A lone histidine sat among the charged and nonpolar side chains of a largely helical site on cyclin-dependent kinase 2-associated protein 2, the target of an antibody Fv.

Target sequence: MGYVQAMKPPVAQGSQSTYTDLLSVIEDMGKEIRPTYAGSKSAMERLKRGIIHARALVRECLAETERNART

Starting Fv: VH: EVQLVQSGAEVKKPGESLKISCKGSGYTSAYYWIGWVRQMPGKGLEWMGDISIGVSYSYYSEKFKVQVTISADKSISTAYLQWSSLKASDTAMYYCARTRGKLSLILDYWGQGTLVTVSS VL: DIVMTQTPLSLSVTPGQPASISCRSSQSLDDNVDDPDLHWYLQKPGQSPQLLIYEVSKRAEGVPDRFSGSGSGTDFTLKISRVEAEDVGVYYCMQDFISPYTFGQGTKVEIK

The two are predicted to dock like this:
């Protein structure tokens, strides 16, 4: 049996916001995957925008995690 | 209250550069995209592109991709629209507007517009 | 590019009478019925555009219930059940289905 390990939460202000943004984009992209498989052009476009946004947010989350590890 | 305040009207000559601004307040700018919309004199609306303020990632209409640069400064909640070399055909009203969602373009609040006049 | 065609381009209405504006897309906007990719904006004289209807039929905050939207596929309609003086301006439909996102050419509504 597995369960999600408790992660040290991000710093409440900026890191909470960036992490929440990433989770929101991931959730939104998930809605577009099945329609994209079914050939929806609009879902594919939205998925592409989501991927671009998520990549940038991952970079910001990594920087935040590195700052927090120093304290 | 949500507000988008744009920089003032500009009168320019062909070949000059220009950077206009759109400052947002009354909401958390990192959660929204800012779109730019052109309205040529006596004409309708044209979407030019938009930007995620939070990560400074721009998404352009193919028509405008090589004509303008869309950028942002997250620290002051400001988006920019910039030309390196203006043409007379760039004479128009330029609006910024906030998107309601991260993946959709529902422009729920608009700035007051910046009139750009380019003439010799 | 998806071309959005509005009819009529101009509409003169007696106060209190209904008005109807058609918006037709050059290709179907149907592929996700939960979040339809068709929106309506109103630009009153001398003002910035404002969001009126989003996702075909949802009224933006503060928009009176005399405004309603409907449609699917390629055919969309904005209706004003009783036109008032404050409703004058140019109405635009807009699609965010496929980039480039495009507006209709506008329908000017005036009071007779």
């Amino acid at each position: 049996m597995g369960y999600v390990q408790a992660m040290k939460p991000p710093v409440a202000q900026g890191s909470q916001s960036t992490y929440t943004d990433l989770l929101s984009v991931i959730e939104d992209m998930g809605k577009e995957i099945r329609p994209t498989y079914a050939g929806s052009k609009s879902a594919m476009e939205r998925l592409k925008r989501g991927i671009i946004h998520a990549r940038a947010l991952v970079r910001e989350c990594l920087a935040e995690t590195e700052r927090n590890a120093r304290t | 209250e949500v507000q988008l305040v744009q920089s003032g009207a500009e009168v320019k000559k062909p070949g000059e550069s220009l950077k206009i601004s759109c400052k947002g307040s009354g909401y958390t700018s990192a959660y929204y995209w800012i779109g730019w919309v052109r309205q040529m004199p006596g004409k309708g609306l044209e979407w030019m592109g938009d930007i995620s303020i939070g990560v400074s990632y721009s998404y352009y209409s193919e028509k405008f991709k090589v004509q303008v640069t869309i950028s942002a400064d997250k620290s002051i909640s400001t988006a920019y629209l910039q030309w390196s070399s203006l043409k007379a055909s760039d004479t128009a009203m330029y609006y910024c507007a906030r998107t309601r969602g991260k993946l959709s373009l529902i422009l729920d609040y608009w700035g007051q517009g910046t009139l750009v006049t380019v003439s010799s | 590019d998806i071309v959005m065609t509005q009819t009529p381009l101009s509409l003169s209405v007696t106060p209190g009478q209904p008005a109807s504006i058609s918006c037709r897309s050059s290709q179907s906007l149907d592929d996700n019925v939960d979040d339809p990719d068709l929106h309506w904006y109103l630009q009153k004289p001398g003002q910035s555009p404002q969001l009126l209807i989003y996702e075909v039929s949802k009224r933006a905050e503060g928009v009176p219930d005399r405004f309603s939207g409907s449609g699917s596929g390629t055919d969309f309609t904005l209706k004003i059940s009783r036109v008032e003086a404050e409703d004058v301006g140019v109405y635009y439909c807009m699609q965010d289905f496929i980039s480039p996102y495009t507006f209709g050419q506008g329908t000017k509504v005036e009071i007779k």

Binding was never measured, and all structures and effects described here came from computational prediction. Binder residues are marked HC (heavy chain) or LC (light chain), and unmarked residues belong to the target. Numbering is sequential along each chain and follows no antibody scheme. Each step modified the template, the best design up to that point.

## Step 1: HC 52 and 55

HC S52L and HC V55Y enlarged two CDR-H2 side chains, whose original contacts were unknown because the starting Fv could not be placed reliably on the target. Predicted affinity was essentially unchanged. Placement remained uncertain, and neither change was kept.

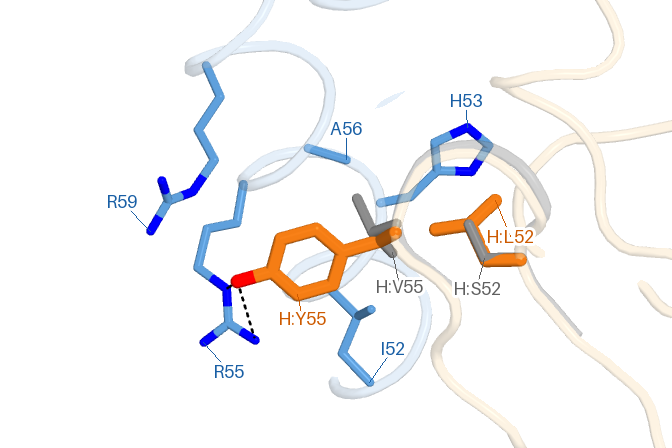
HC S52L and HC V55Y near target I52, H53 and A56, with the old binder overlaid on the new pose, old side chains gray, new ones orange and target residues blue. In every panel, a dashed line is a polar contact in that particular model; the text follows the consensus of the predictions, so the two can differ.

## Step 2: HC 50 and 57

HC D50L removed a negative charge from CDR-H2, and HC Y57K added a positive one. Predicted affinity decreased, so the starting template stayed. Neither design had a dependable pose from which to infer a cause.

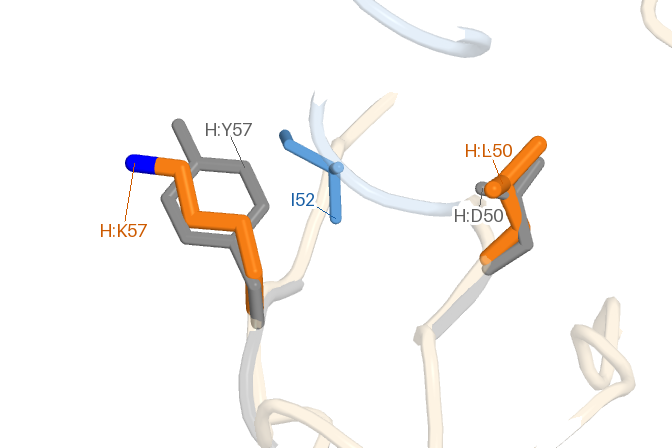
HC D50L and HC Y57K with target I52, the old binder overlaid on the new pose.

## Step 3: HC 55 and 103

HC V55K put a lysine in CDR-H2, while HC L103W put a bulky aromatic group in CDR-H3. The pair lowered predicted affinity and was dropped. The interface was again too uncertain to interpret.

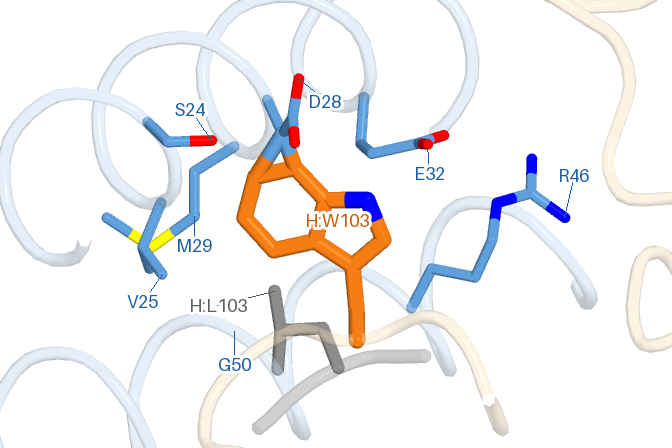
HC L103W near target D28, M29 and R46, the old binder overlaid on the new pose.

## Step 4: HC 102 and LC 101

HC K102T shortened and neutralized a CDR-H3 side chain, and LC Y101L removed a ring from CDR-L3. Predicted affinity increased greatly, and this design became the template.

The Fv now adopted a well-defined pose, with the backbone of HC T102 hydrogen-bonded to target H53. LC L101 made no consistent target contact. Losing the long lysine may have let CDR-H3 settle against the helices, or the leucine may have acted indirectly through loop packing; the two effects were not separated.

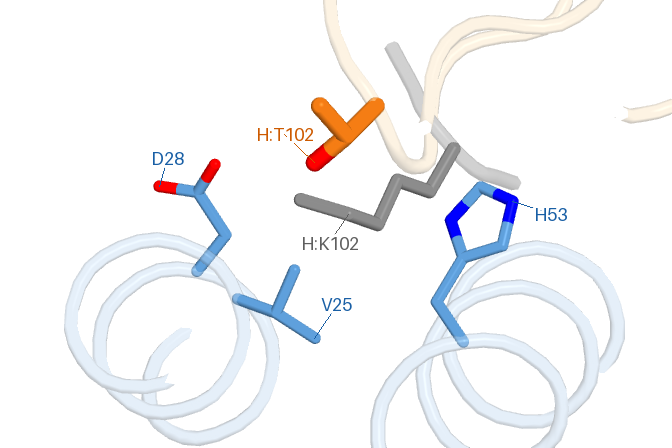
HC K102T near target V25, D28 and H53, the old binder overlaid on the new pose.

## Step 5: HC 31 and 50

HC Y31E replaced a tyrosine that lay against target D21, H53 and L57 and formed hydrogen bonds to E60 and, through its backbone, H53. HC D50P replaced a salt-bridge partner of R49. A large decrease in predicted affinity ruled out the pair.

In a shifted pose, HC E31 sat beside the like-charged D21, and HC P50 had no stable contact. Charge repulsion, lost ring packing and the missing salt bridge could all have contributed.

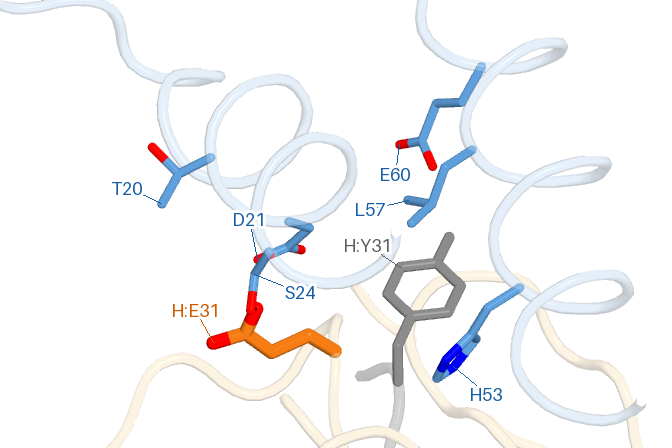
HC Y31E with target D21, H53, L57 and E60.

## Step 6: HC 33 and LC 96

HC W33R replaced an indole resting on target R49 and H53, and LC D96G removed a side chain that only grazed S42. Predicted affinity fell sharply, and the template stood. The variant could no longer be placed with confidence, plausibly because an arginine facing R49 would bring repulsion in place of a flat packing surface.

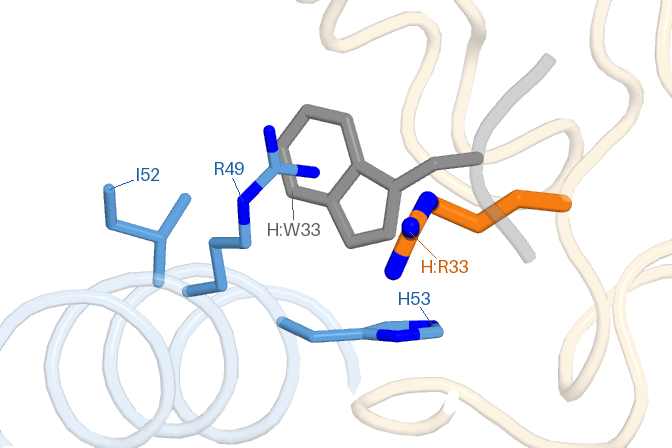
HC W33R with target R49, I52 and H53.

## Step 7: HC 27 and 29

HC Y27K altered a residue with no persistent target contact, and HC S29F replaced a serine hydrogen-bonded to target D21. Predicted affinity decreased, and both were discarded. Neither new side chain engaged the target. HC V55 gained packing on A56, but this may not have offset the lost hydrogen bond.

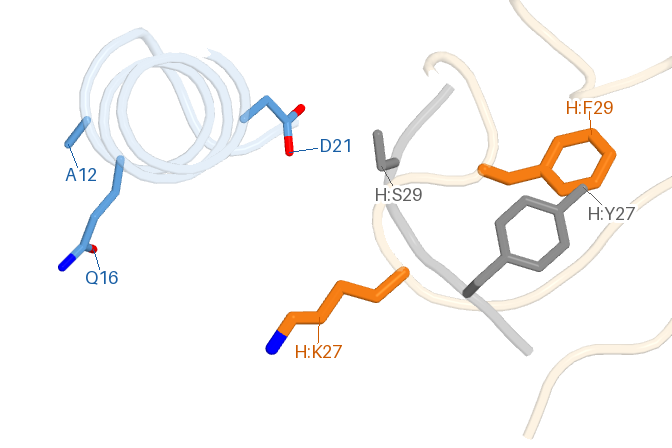
HC Y27K and HC S29F with target A12, Q16 and D21.

## Step 8: HC 55, LC 33 and LC 37

HC V55A trimmed a side chain touching target I52 and H53. LC V33D replaced a valine lying against P35, A38 and S40, and LC D37N neutralized an aspartate bonded to S42 and R46. Together they increased predicted affinity and were carried forward.

The pose shifted, and LC D33 formed hydrogen bonds to S40 and S42 and a salt bridge with R46. LC N37 kept only the S42 bond, HC A55 made only light contact, and LC D31 gained bonds to the backbone of K41 and S42. An aspartate probably suited this serine- and arginine-lined patch better than valine, although it was not tested alone.

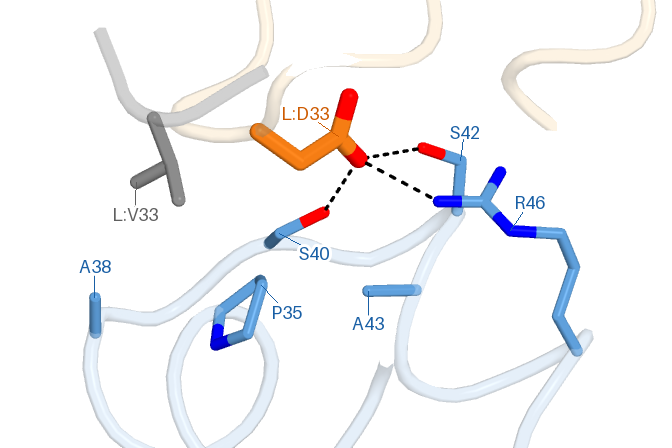
LC V33D with target P35, S40, S42 and R46.

## Step 9: HC 53 and LC 37

HC I53P changed a residue without lasting target contact, while LC N37D restored the acid beside target S42. Predicted affinity held about level, leaving the template in place. LC D37 regained its R46 salt bridge, but HC S29 lost its bond to D21. Another acid may have added little where LC D33 already paired with R46.

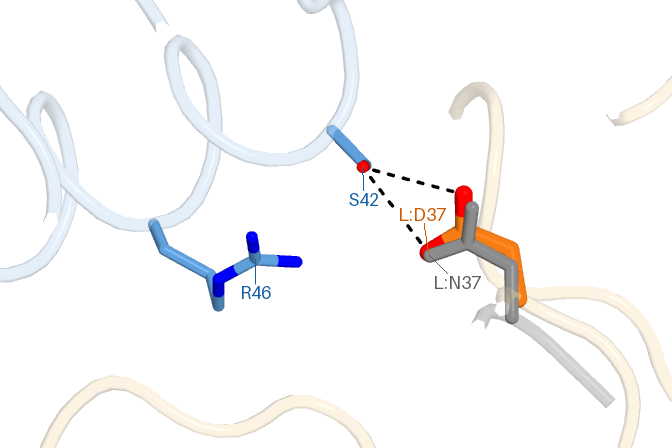
LC N37D with target S42 and R46.

## Step 10: HC 31 and 33

HC Y31K replaced the tyrosine contacting target H53, A56, L57 and E60, and HC W33S replaced the tryptophan covering R49, I52 and H53. Predicted affinity decreased steeply, and neither was retained.

HC K31 rested on D21 alone, HC S33 scarcely reached R49, and HC S52 lost its hold on H53. A flexible chain and a small hydroxyl apparently could not replace the two aromatic surfaces.

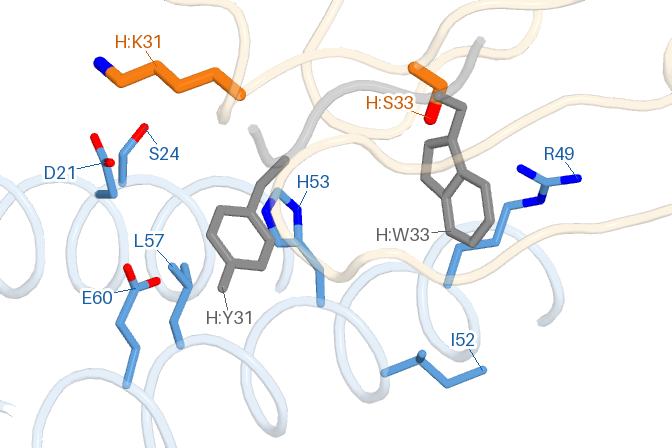
HC Y31K and HC W33S with target D21, R49, I52, H53 and E60.

## Step 11: HC 33 and LC 33

HC W33S again removed the indole over target R49, I52 and H53, now alongside LC D33T, which replaced the acid bonded to S40, S42 and R46. The result was a large decrease in predicted affinity, and the template was kept.

HC S33 merely brushed R49, and LC T33 touched only P35. Both aromatic packing and the polar network were depleted, so either loss could have dominated.

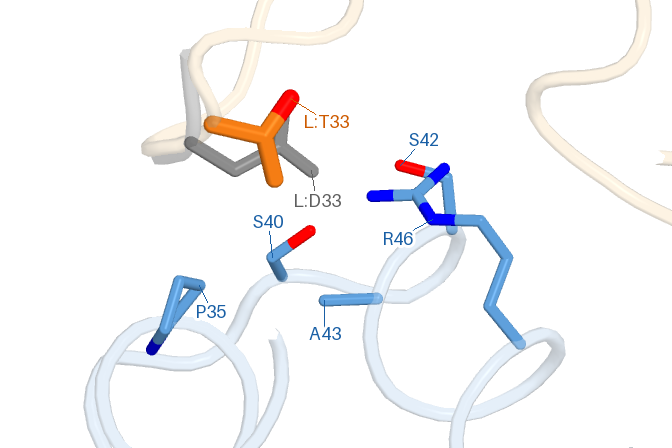
LC D33T with target P35, S40, S42 and R46.

## Step 12: HC 29 and 31

HC S29R replaced the serine bonded to target D21, and HC Y31A removed the ring spanning H53, A56, L57 and E60. Predicted affinity dropped far below that of the template.

HC R29 found no steady partner despite the nearby D21. HC A31 preserved only the backbone bond to H53, which suggested that this bond could not substitute for the tyrosine side chain.

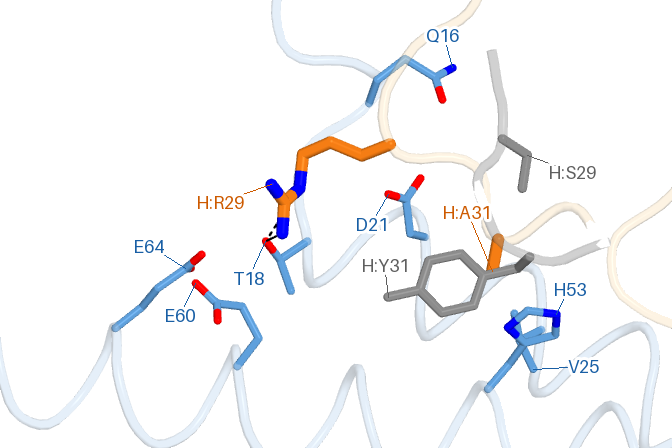
HC S29R and HC Y31A with target D21, H53 and E60.

## Step 13: HC 31 and 57

HC Y31N and HC Y57Q exchanged tyrosines for amides, the first on the target surface from H53 to E60 and the second against I52. This pair greatly decreased predicted affinity and was set aside.

HC Q57 still touched I52, whereas HC N31 gave up the tyrosine's contacts for a hydrogen bond to D21. That contrast pointed to HC position 31 as the likelier cause.

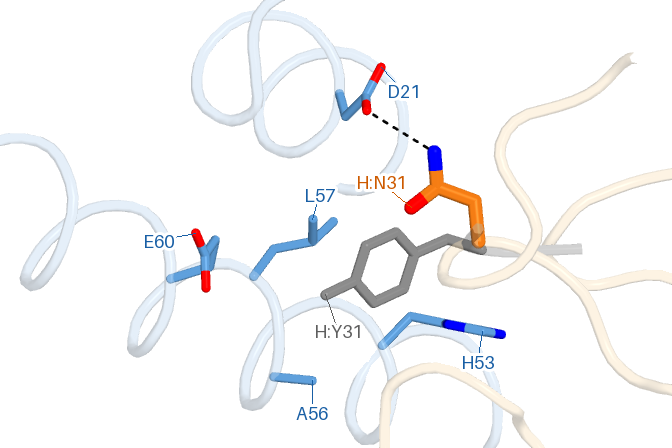
HC Y31N with target D21, H53, A56, L57 and E60.

## Step 14: HC 103 and 105

HC L103T replaced a leucine nestled among target D28, M29, R46 and G50, and HC L105Q replaced one lying along E45 and R49. Predicted affinity declined sharply, so both leucines stayed.

HC T103 retained only D28 and HC Q105 only R49. The pose also moved, costing HC Y31 its H53 packing and E60 bond. Nonpolar side chains probably fitted better against the hydrocarbon portions of these charged target residues.

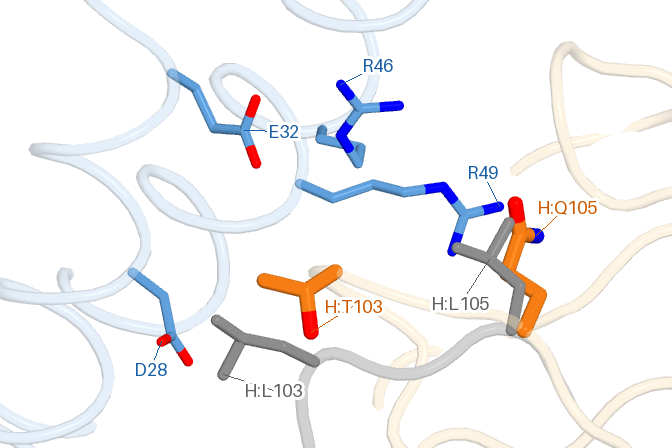
HC L103T and HC L105Q near target D28, R46 and R49, the old binder overlaid on the new pose.

## Step 15: HC 102 and 103

HC T102H replaced a threonine whose only contact was a backbone bond to target H53. HC L103V shortened the leucine touching D28, M29, R46 and G50. An increase in predicted affinity made this the new template.

HC H102 kept the H53 bond, added a backbone bond to D28 and lay against S24, V25 and D28. HC V103 still reached D28 and R46. The imidazole's added packing was a plausible source of the gain, perhaps helped by its smaller, still nonpolar neighbor.

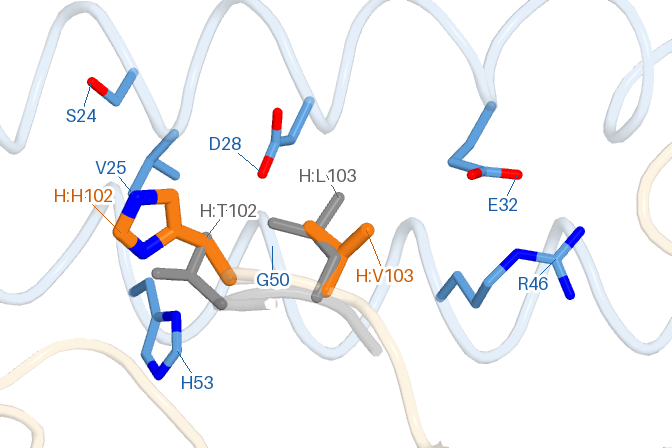
HC T102H and HC L103V with target S24, V25, D28, R46 and H53.

## Step 16: HC 57 and 102

HC Y57E placed an acid where tyrosine met target I52, and HC H102S removed the ring against S24, V25 and D28. Predicted affinity decreased by a wide margin, and the changes were dropped.

HC E57 kept the I52 contact and gained a salt bridge with R55, while HC S102 hydrogen-bonded to D28 and H53. However, HC Y31 traded its packing on D21 and H53 for the surface the histidine had vacated. The new polar bonds apparently did not compensate for this rearrangement.

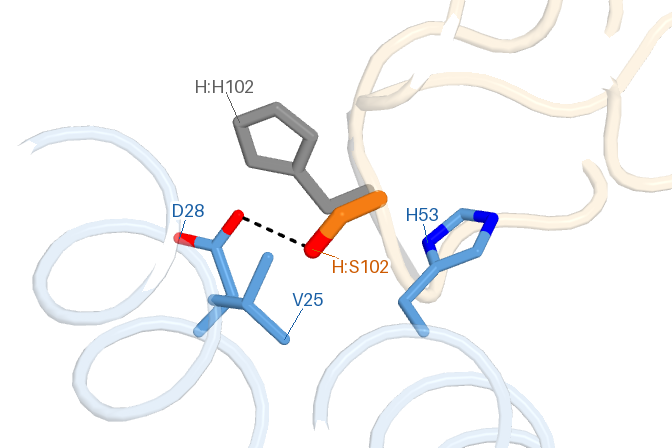
HC H102S near target V25, D28 and H53, the old binder overlaid on the new pose.

## Step 17: HC 57 and 105

HC Y57V and HC L105M altered the side chains resting on target I52 and R49, respectively. Predicted affinity showed no clear change, and the template remained. Both replacements preserved those contacts, suggesting that other nonpolar side chains could serve at these positions.

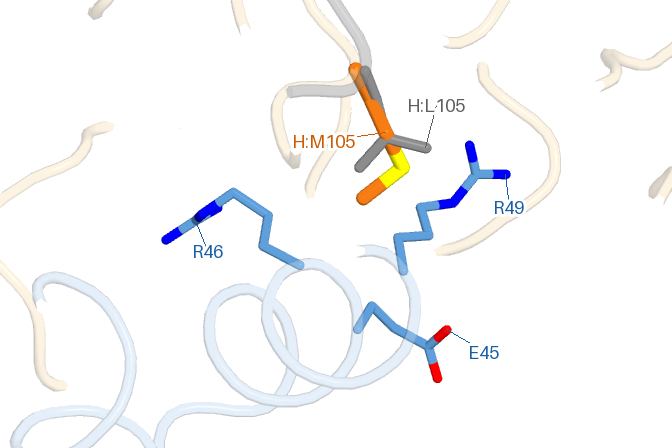
HC L105M with target E45, R46 and R49.

## Step 18: HC 105 and LC 32

HC L105R introduced a positive charge where leucine touched target R49. LC N32G removed a side chain that lay against A38 and hydrogen-bonded to its backbone. A large decrease in predicted affinity followed, and neither was adopted.

HC R105 formed a salt bridge with E45 but sat close to the like-charged R49, LC G32 lost contact, and the pose shifted. Repulsion and a looser CDR-L1 were both plausible causes.

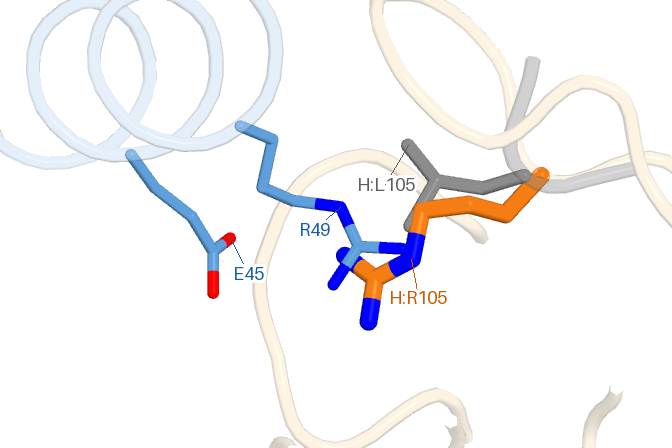
HC L105R near target E45 and R49, the old binder overlaid on the new pose.

## Final design and site preferences

The best design came from step 15 and had far higher predicted affinity than the start. It carried HC V55A, HC K102H, HC L103V, LC V33D, LC D37N and LC Y101L.

Final Fv: VH: EVQLVQSGAEVKKPGESLKISCKGSGYTSAYYWIGWVRQMPGKGLEWMGDISIGASYSYYSEKFKVQVTISADKSISTAYLQWSSLKASDTAMYYCARTRGHVSLILDYWGQGTLVTVSS VL: DIVMTQTPLSLSVTPGQPASISCRSSQSLDDNDDDPNLHWYLQKPGQSPQLLIYEVSKRAEGVPDRFSGSGSGTDFTLKISRVEAEDVGVYYCMQDFISPLTFGQGTKVEIK

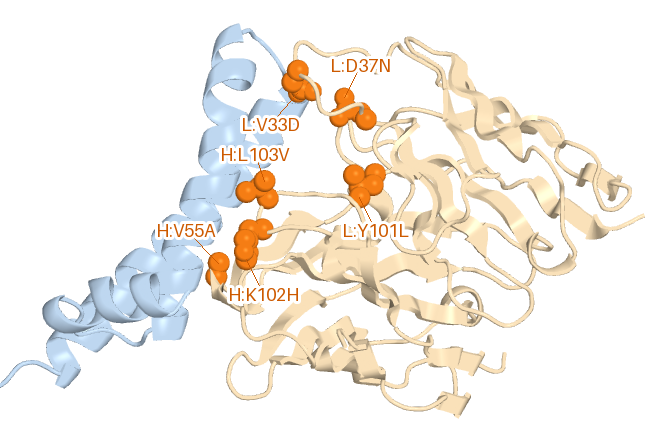
The final complex, with the target pale blue, the binder pale orange and side chains that differ from the start as orange spheres.

Because changes were always combined, preferences at single positions remained inferences. The predictions favored aromatic side chains around target H53, supplied by HC Y31 and HC W33; every variant lacking either fared far worse. In CDR-H3 they favored histidine at HC 102, against S24, V25 and D28, and medium-sized nonpolar residues at HC 103 and HC 105. Around this core they favored short polar partners: HC S29 for D21, HC D50 for R49, LC N32 for the A38 backbone, and LC D33 for S40, S42 and R46. HC 57 tolerated valine in place of tyrosine against I52.

The predictions disfavored positive charge facing R49, negative charge beside D21, bulky residues at HC 29 and polar replacements for the CDR-H3 leucines. Above all, they disfavored giving up aromatic packing around H53, even when a new hydrogen bond or salt bridge appeared in exchange.